# Reshaping a minibinder against a DUF695 protein

The target is a DUF695 domain-containing protein from Flavobacteriaceae, and the sequence used here may be just one domain of it. Every structure and every effect on binding described below comes from computation, not from measurement.

Target sequence: MVIKPADKKIVDNTFSRIIKDTFQEPLKDIININYKVKKATIPNLFFDYNLDGIGYNGIIYTVKSIDLNSDKPIDQIRKDISEFESLNPRIDLFGESNNFPPNKNKHYLVIDKYEGQKASYKELYEILSGQKSSDCNYKLINSNDLKDVTSEIKKNNAHKFSELIEKNSL

The starting design is an 81-residue minibinder: SRLERQVREDREEFRRMMRSGRRPELILEAYFEDKGDYIQLYRRGDRYFIRNLDDGNIARLTRREFDGLIYIHDEQERRRQ

Backbone model:
């Protein structure tokens, strides 16, 4: 392993590397990776939204990852989660308008346990991990389980969500 | 489609309320720096709306979405100090 001795930024990027290697690289030719869902293309959106991945085959898959162990401020983390929660029902309704069955879409939030000492981050993880599945519109998973999501998407022969958008614009 | 109908109905509801004696109250008008948009947030009872001043789009919000946008704005203003 080669580490530059002059690097001064202390950033744990293990989570980002897991997301890249386990999800993004294996799926980059199958679904949209690092995709911005634009408000201009889905009528009930009021902002653009960023996702780690989005694809479809009979249902829609959305994947968002959030690294609690990075240097990202807590209010940015809360905002990112809130945006994902806001997006998912709007994607569901878009899917229904494209004849996808209701309540079958799969929305994944990838978050690992916070390992630092900041109380607000610990509390946020406890709230997220303690939610009942009936009380949120996504499934919380750890990065160690992300390969199962990748496998599911491959087995279902998913397509890029952008292809669905293109069909609707014709 | 169902989506297009819902969007149209929400916009019509907002416009009807704005013309009536039950007008939604303007709670916030602000520039959201991370989105690059000027936004109006409205409330009347249990109904919440967002109006994007840059493109004219109007959408209905859940209470949770509305509260989240107020929080984001308040944090943005705090950072300016």
């Amino acid at each position: 392993m080669v580490i530059k001795p002059a690097d001064k930024k202390i950033v744990d990027n293990t989570f980002s590397r897991i997301i890249k290697d386990t999800f993004q690289e294996p799926l980059k030719d199958i679904i949209n990776i690092n995709y911005k869902v634009k408000k201009a293309t889905i009528p009930n959106l009021f902002f653009d939204y960023n996702l780690d991945g989005i694809g479809y085959n009979g249902i829609i898959y959305t994947v968002k990852s959030i690294d609690l162990n990075s240097d990202k401020p807590i209010d940015q983390i809360r905002k990112d989660i809130s945006e994902f929660e806001s997006l998912n029902p709007r994607i569901d309704l878009f899917g229904e308008s494209n004849n996808f069955p209701p309540n079958k879409n799969k929305h994944y939030l990838v978050i690992d346990k916070y390992e630092g000492q900041k109380a607000s981050y610990k509390e946020l993880y406890e709230i997220l991990s303690g939610q009942k599945s009936s009380d949120c519109n996504y499934k919380l998973i750890n990065s160690n389980d992300l390969k199962d999501v990748t496998s599911e998407i491959k087995k279902n022969n998913a397509h890029k969500f952008s292809e669905l958008i293109e069909k609707n614009s014709l | 489609s169902r989506l297009e109908r819902q969007v149209r109905e929400d916009r019509e509801e907002f416009r009807r309320m704005m013309r009536s004696g039950r007008r939604p109250e303007l709670i916030l008008e602000a520039y959201f720096e991370d989105k690059g948009d000027y936004i109006q947030l409205y409330r009347r009872g249990d109904r919440y709306f967002i109006r994007n001043l840059d493109d004219g789009n109007i959408a209905r919000l859940t209470r949770r979405e509305f509260d989240g946008l107020i929080y984001i704005h308040d944090e943005q203003e705090r950072r300016r100090q």

It sits across two neighboring features of the target. One is a loop carrying P43, N44 and the aromatic pair F46 and F47. The binder meets this loop with L3 and V7 from its first helix, I39 and I50 from its strands, and L61 and L69 from its last strand and second helix.

The other is a polar, helical stretch running from the target's D75 to R90. The binder's second helix lies along it, with R64 paired to the target's E85 and E65 to its R90. A binder loop carrying D34 and K35 reaches the target's K79 and E83. Each mutant below is made from the best design so far and compared with it.

## Mutant 1: R2K

R2, at the start of the binder's first helix, forms a salt bridge with the target's E96. Changing it to lysine is predicted to be harmless, though no more than that.

K2 rests against the target's S97 instead, and the binder's R64 picks up a hydrogen bond to the target's Q131. The bridge to E96 appears dispensable, as exposed ion pairs near a chain end often are. The starting design stays.

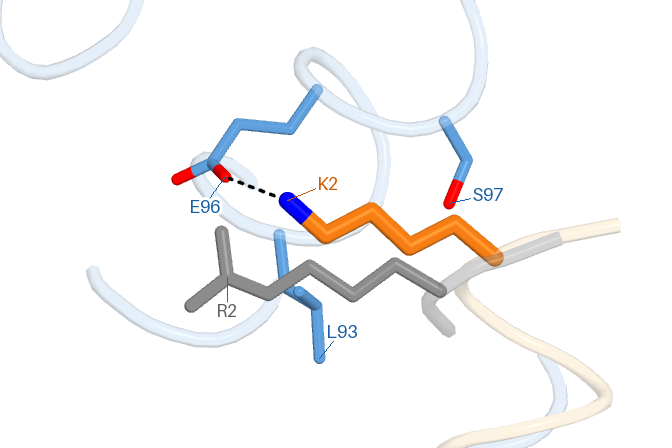
R2K beside the target's L93, E96 and S97, with the old side chain in gray, the new one in orange and target residues in blue. The close-ups each come from a single predicted structure, whose polar contacts are dashed; only those that persist from model to model count as bonds in the text.

## Mutant 2: L69M

L69, in the binder's second helix, lies against the target's F46 and F47. With methionine here, the design is less likely to bind, by the model.

The mutant cannot be placed on the target with confidence, so it has no reliable contacts to inspect. Both side chains are hydrophobic, but methionine is unbranched and more flexible, and it may fit the two rings less snugly. L69 is kept.

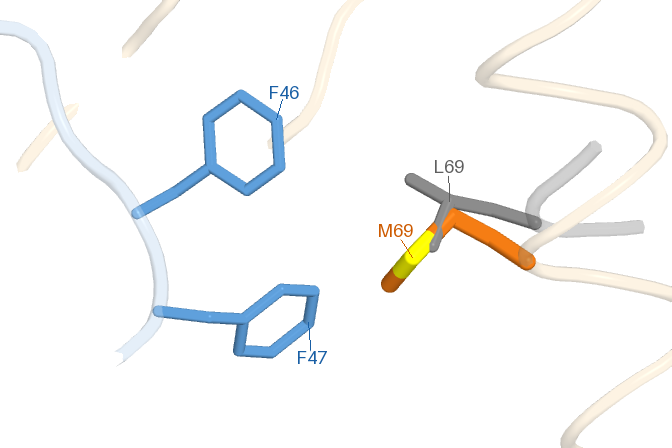
L69M with the target's F46 and F47.

## Mutant 3: D55N

D55 sits in a binder loop and only grazes the target's K39. Swapping it for the uncharged asparagine leaves predicted binding about where it was.

N55 makes the same faint contact. Elsewhere, the binder's S1, R2 and D37 settle against the target's S97, E96 and F47, respectively, while the backbone of its R60 loses a hydrogen bond to the target's R90. The charge at 55 seems to contribute little in this pose, and the mutation is not carried forward.

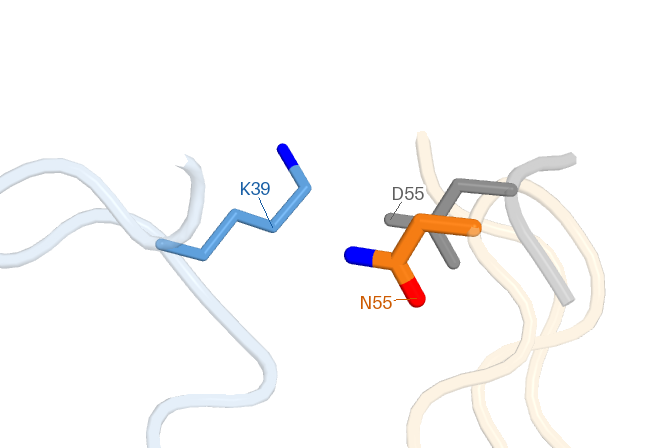
D55N next to the target's K39.

## Mutant 4: R15E

R15 lies in the binder's first helix and has no lasting contact with the target. Reversing its charge is predicted to be harmful.

No dependable pose emerges, and the interface contacts do not explain the loss. One possibility is that glutamate disturbs the binder's own helix, which already has acids at E12 and E13. The arginine stays.

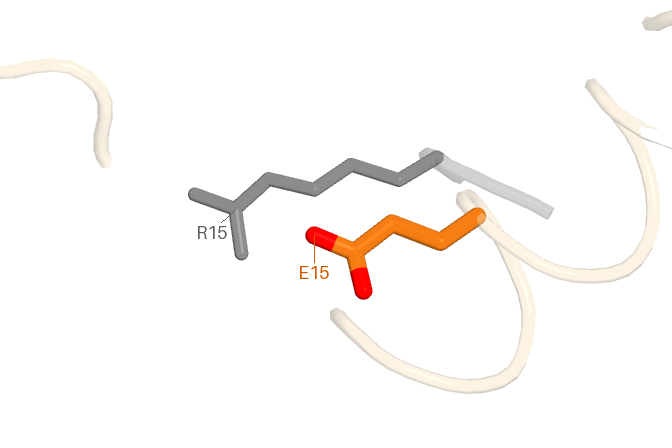
R15E, with no target residue near enough to be drawn.

## Mutant 5: D37W

D37, on the binder's second strand, brushes the target's K39 and F47. The tryptophan mutant is far less likely to bind, by the model.

Its position on the target becomes uncertain. An aromatic ring near F47 might look attractive, but tryptophan may be too bulky for this spot, and it also removes a negative charge near K39. The starting design remains the best so far.

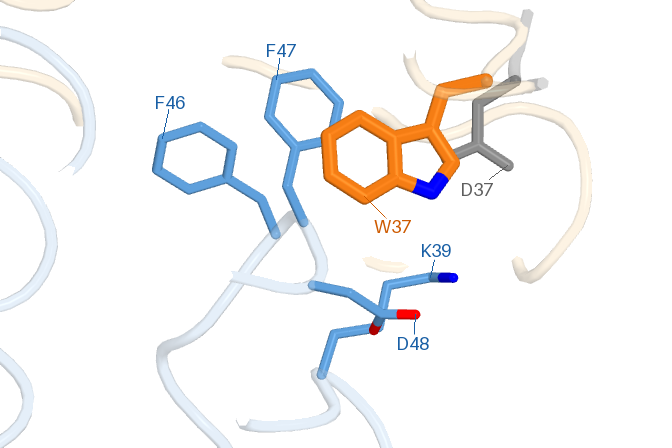
D37W laid onto the earlier design's pose, near the target's K39, F46, F47 and D48.

## Mutant 6: K35N

K35, in a binder loop, leans on the target's F47, hydrogen-bonds to the backbone of D48 and forms a salt bridge with E83. It also lies close to the target's positively charged K79. Asparagine in its place is predicted to be helpful.

N35 keeps the F47 contact and hydrogen-bonds to both K79 and E83. The binder's D37 now packs against F47 too, although D34 gives up its salt bridge to K79. A neutral amide probably suits this mixed-charge site because it can accept a hydrogen bond from lysine and donate one to glutamate while repelling neither. K35N is carried forward.

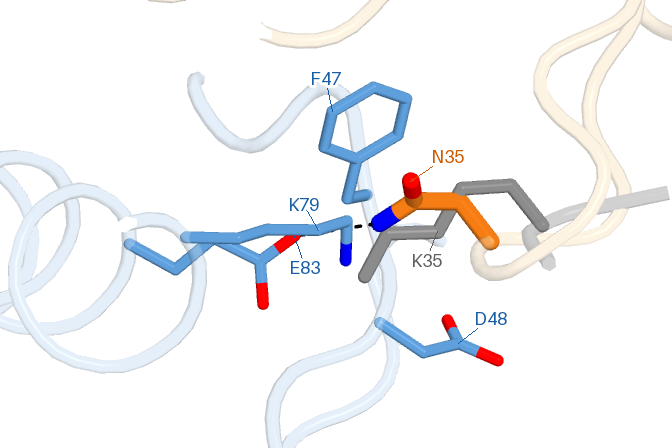
K35N among the target's F47, D48, K79 and E83.

## Mutant 7: L3S

L3, in the binder's first helix, nestles among the target's P43, N44, L93 and F94. Shrinking it to serine makes the design much less likely to bind, by the model.

The complex no longer has a well-defined arrangement. A small polar side chain would leave this largely hydrophobic patch uncovered, which may loosen the helix's hold on the target. L3 is retained.

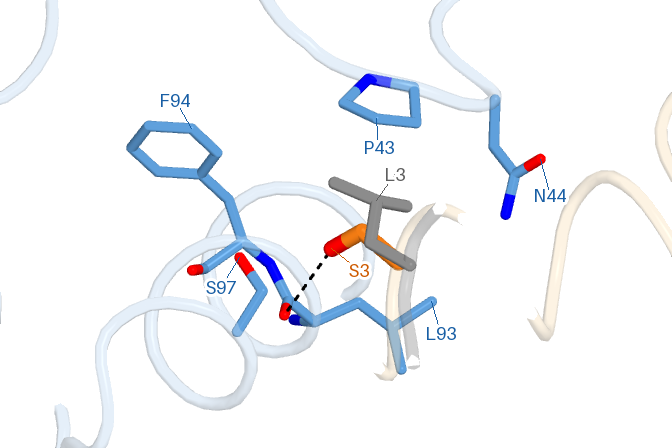
L3S with the target's P43, N44, L93, F94 and S97.

## Mutant 8: E65T/I72E

Both positions are in the binder's second helix. E65 touches and hydrogen-bonds to the target's S86 and forms a salt bridge with R90, while I72 lies against K79. Together, the mutations are predicted to be very harmful.

No trustworthy pose is found. Threonine is uncharged and probably too short to replace the link to R90, while glutamate at 72 trades a hydrophobic contact for a charge. This mutant cannot separate the two effects, and neither mutation is kept.

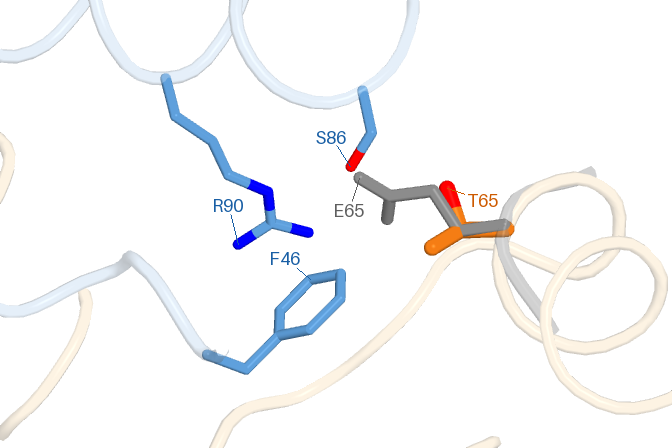
E65T laid onto the earlier design's pose, with the target's F46, S86 and R90.

## Mutant 9: G68N

G68, in the binder's second helix, has no side chain and makes no consistent contact with the target. Given an asparagine here, the design is more likely to bind, by the model.

N68 reaches the target's S82. The binder's R79 also gains a salt bridge with the target's D75, while L69 loses its contact with F46. The new side chain plausibly fills a gap with a polar group suited to serine, and replacing glycine may also steady the helix. G68N joins K35N in the best design so far.

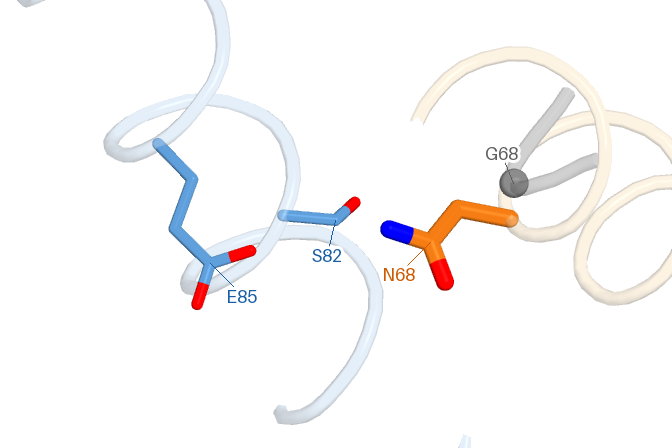
G68N beside the target's S82 and E85.

## Mutant 10: N57H

N57, on the binder's fourth strand, makes only glancing contact with the target's L45. Histidine is predicted to make little difference.

H57 skims the target's K39, P43 and L45, and the binder's L69 regains its contact with F46. The ring seems to fit without gripping anything firmly. The best design so far is unchanged.

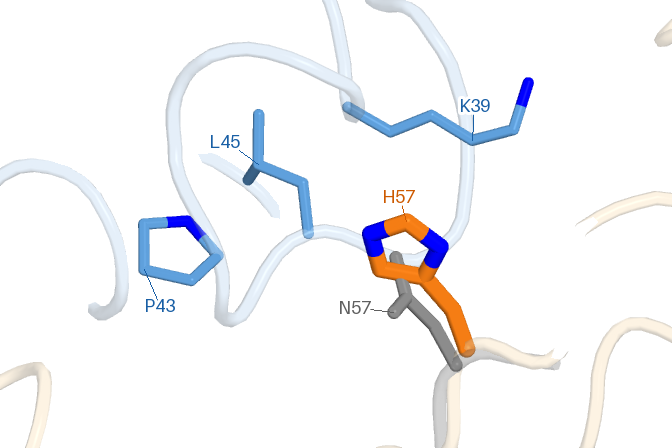
N57H near the target's K39, P43 and L45.

## Mutant 11: N35I

The binder's N35 rests on the target's F47 and hydrogen-bonds to K79 and E83. Isoleucine at this loop position is predicted to do serious harm.

The model cannot settle on a bound pose. Isoleucine could in principle cover F47, but its side chain offers no hydrogen bonds to the charged residues alongside. Since both lysine and asparagine engage E83, polar contact appears to matter here. N35 stays.

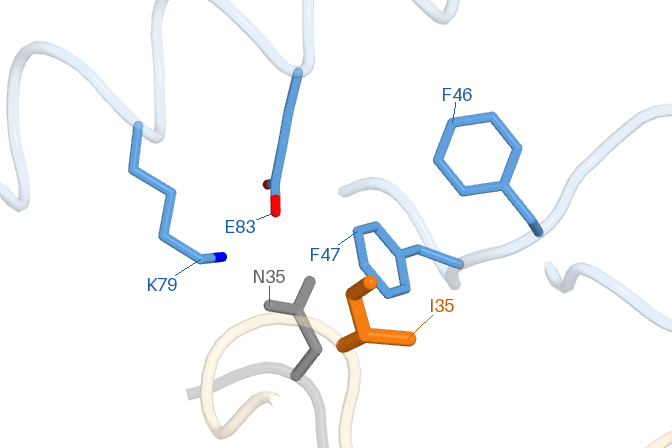
N35I laid onto the earlier design's pose, with the target's F46, F47, K79 and E83.

## Mutant 12: R64D

R64, in the binder's second helix, pairs with the target's E85 through a salt bridge. The aspartate version is less likely to bind, by the model.

D64 makes no stable contact with the target. The likely reason is that a long, positive side chain reaches and complements E85, whereas a short, negative one does neither. R64 is kept.

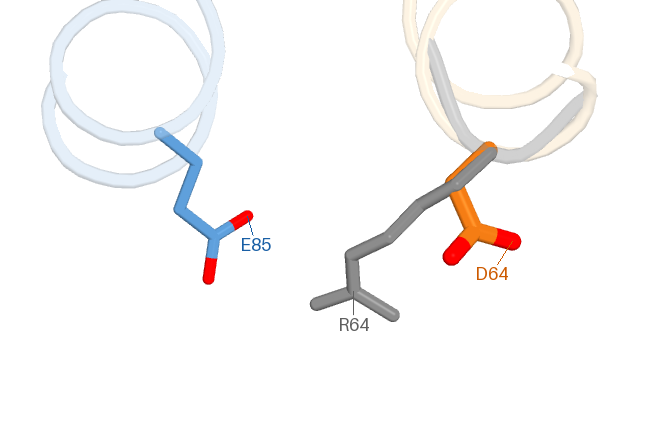
R64D with the target's E85.

## Mutant 13: E65S

This mutant changes only E65, the binder residue that engages the target's S86 and R90 from the second helix. Serine is predicted to be severely harmful.

Again, the binder has no confident placement. Altering 65 is enough by itself for a large loss, which suggests that a small hydroxyl side chain cannot replace glutamate's reach and charge. That also fits E65T/I72E, though the effect of I72E alone remains unknown. E65 stays.

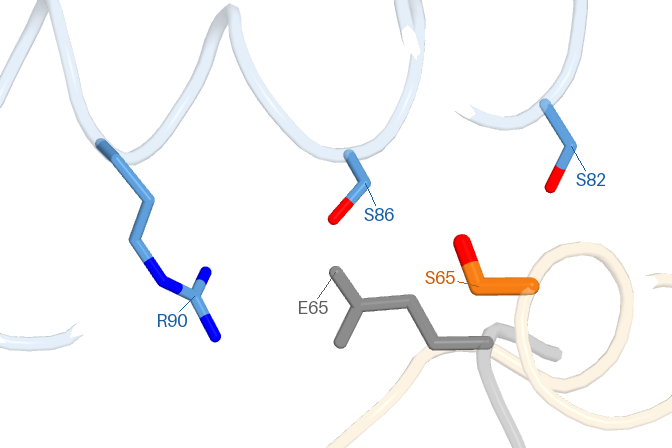
E65S near the target's S82, S86 and R90.

## Mutant 14: I72F

I72, farther along the binder's second helix, packs against the target's K79. Enlarging it to phenylalanine makes the design more likely to bind, by the model.

F72 spreads across the target's R78, K79 and S82. Arginine and lysine have long hydrocarbon stems beneath their charged tips, and a broad ring probably covers these better than isoleucine does. The gain comes even though the binder's D34, I39 and Y71 lose their packing against the target's K79, F47 and R78, respectively. I72F is carried forward with K35N and G68N.

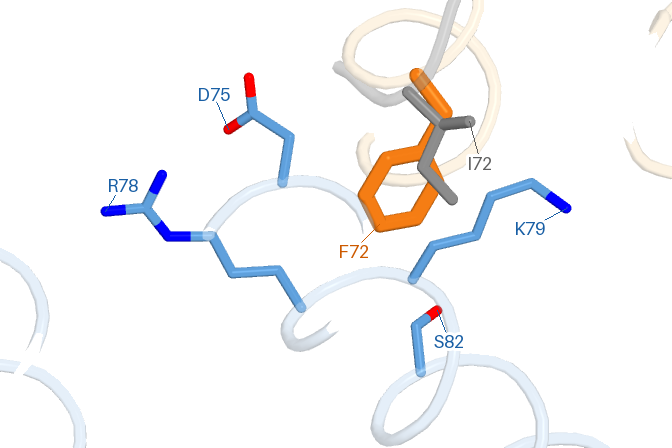
I72F with the target's D75, R78, K79 and S82.

## Mutant 15: F32H

F32, on the binder's first strand, just reaches the target's F47. Replacing it with histidine is predicted to be very harmful.

H32 packs on F47, as does the binder's I39, but its D37 loses that contact and N35 loses its hydrogen bonds to the target's K79 and E83. The binder's D34 regains a salt bridge with K79 while coming close to the like-charged E83. A more polar residue at 32 may upset the packing that positions this loop. F32 is retained.

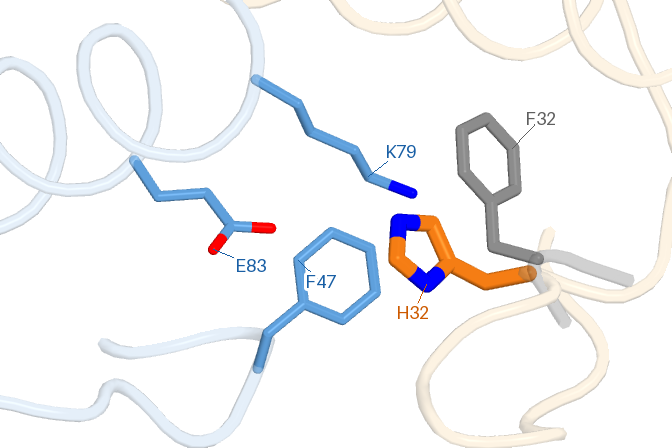
F32H with the target's F47, K79 and E83.

## Mutant 16: R11I/N57H

R11, in the binder's first helix, has no persistent target contact. N57, on the fourth strand, now hydrogen-bonds to the backbone of the target's P43. The double mutation is predicted to be helpful.

I11 lightly touches the target's N44, while H57 packs against K39 and hydrogen-bonds to the backbone of L45. The binder's salt bridge to K39 passes from D37 to D55. Its A59 gains contact with the target's F46 and its D34 with Q76, while L3 slips off P43.

The binder may be seating more closely against the target's loop, but neither mutation can take the credit. N57H alone changed little in a design that lacked I72F, and R11I is untested alone. Both are carried forward.

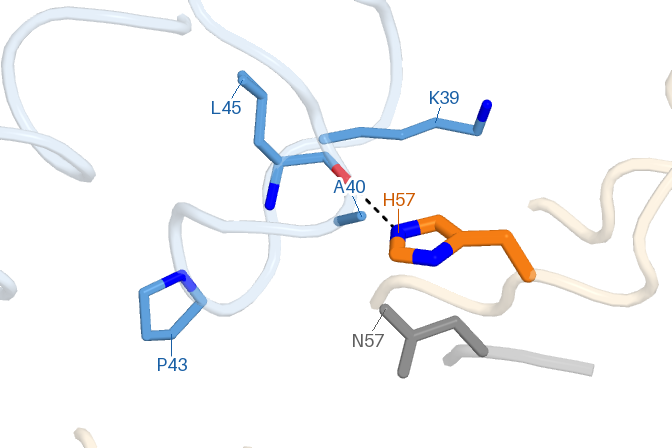
N57H with the target's K39, A40, P43 and L45.

## Mutant 17: F32I

In the best design so far, the binder's F32 lies against the target's K79. Isoleucine at this strand position is predicted to be essentially neutral.

I32 keeps only a faint contact with K79. Set beside F32H, this suggests that hydrophobic character matters more here than an aromatic ring, perhaps because it supports the binder's own packing. The mutation is not adopted.

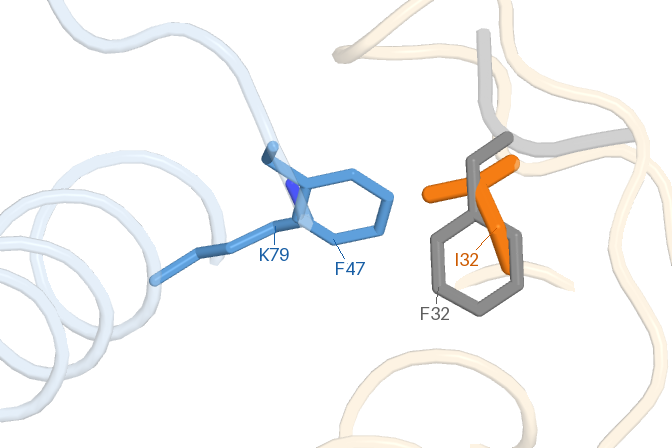
F32I near the target's F47 and K79.

## What this target wants from a binder

The best design overall is mutant 16, which carries R11I/K35N/N57H/G68N/I72F. It is far more likely to bind than the starting design, by the model, and its interface is predicted with confidence.

Final sequence: SRLERQVREDIEEFRRMMRSGRRPELILEAYFEDNGDYIQLYRRGDRYFIRNLDDGHIARLTRREFDNLIYFHDEQERRRQ

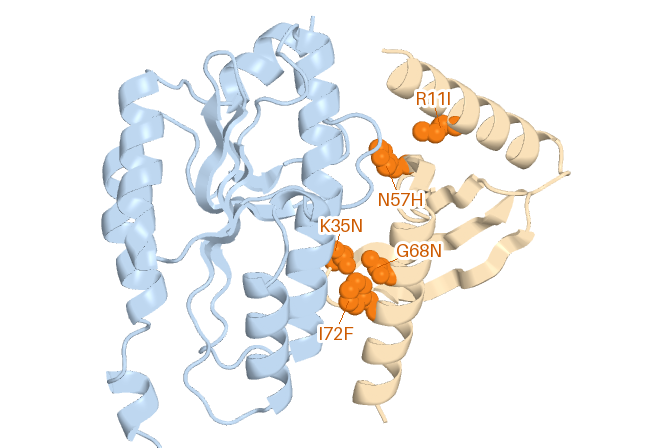
The whole final complex, with the target in pale blue, the binder in pale orange and side chains that differ from the start as orange spheres.

The predictions favor hydrophobic cover for the target's F46 and F47, supplied by the binder's I50, A59, L61 and L69, with leucine preferred to methionine at 69. They also favor a hydrophobic side chain at binder position 32 and leucine over serine at 3, although L3 is not a steady contact in the final pose. Along the target's loop, they favor I11 and H57 as a pair.

Against the target's helical stretch, the predictions favor closely matched chemistry. The binder's E65 supplies a long acid for S86 and R90, and R64 a long base for E85. N35 offers a neutral amide to K79 and E83, N68 hydrogen-bonds to S82, and F72 lays a ring across R78 and K79.

The binder changes to avoid, according to these predictions, are a short side chain at 65, an acid at 64, isoleucine at 35, histidine at 32 and tryptophan at 37. Even away from the interface, they favor keeping R15 over reversing its charge.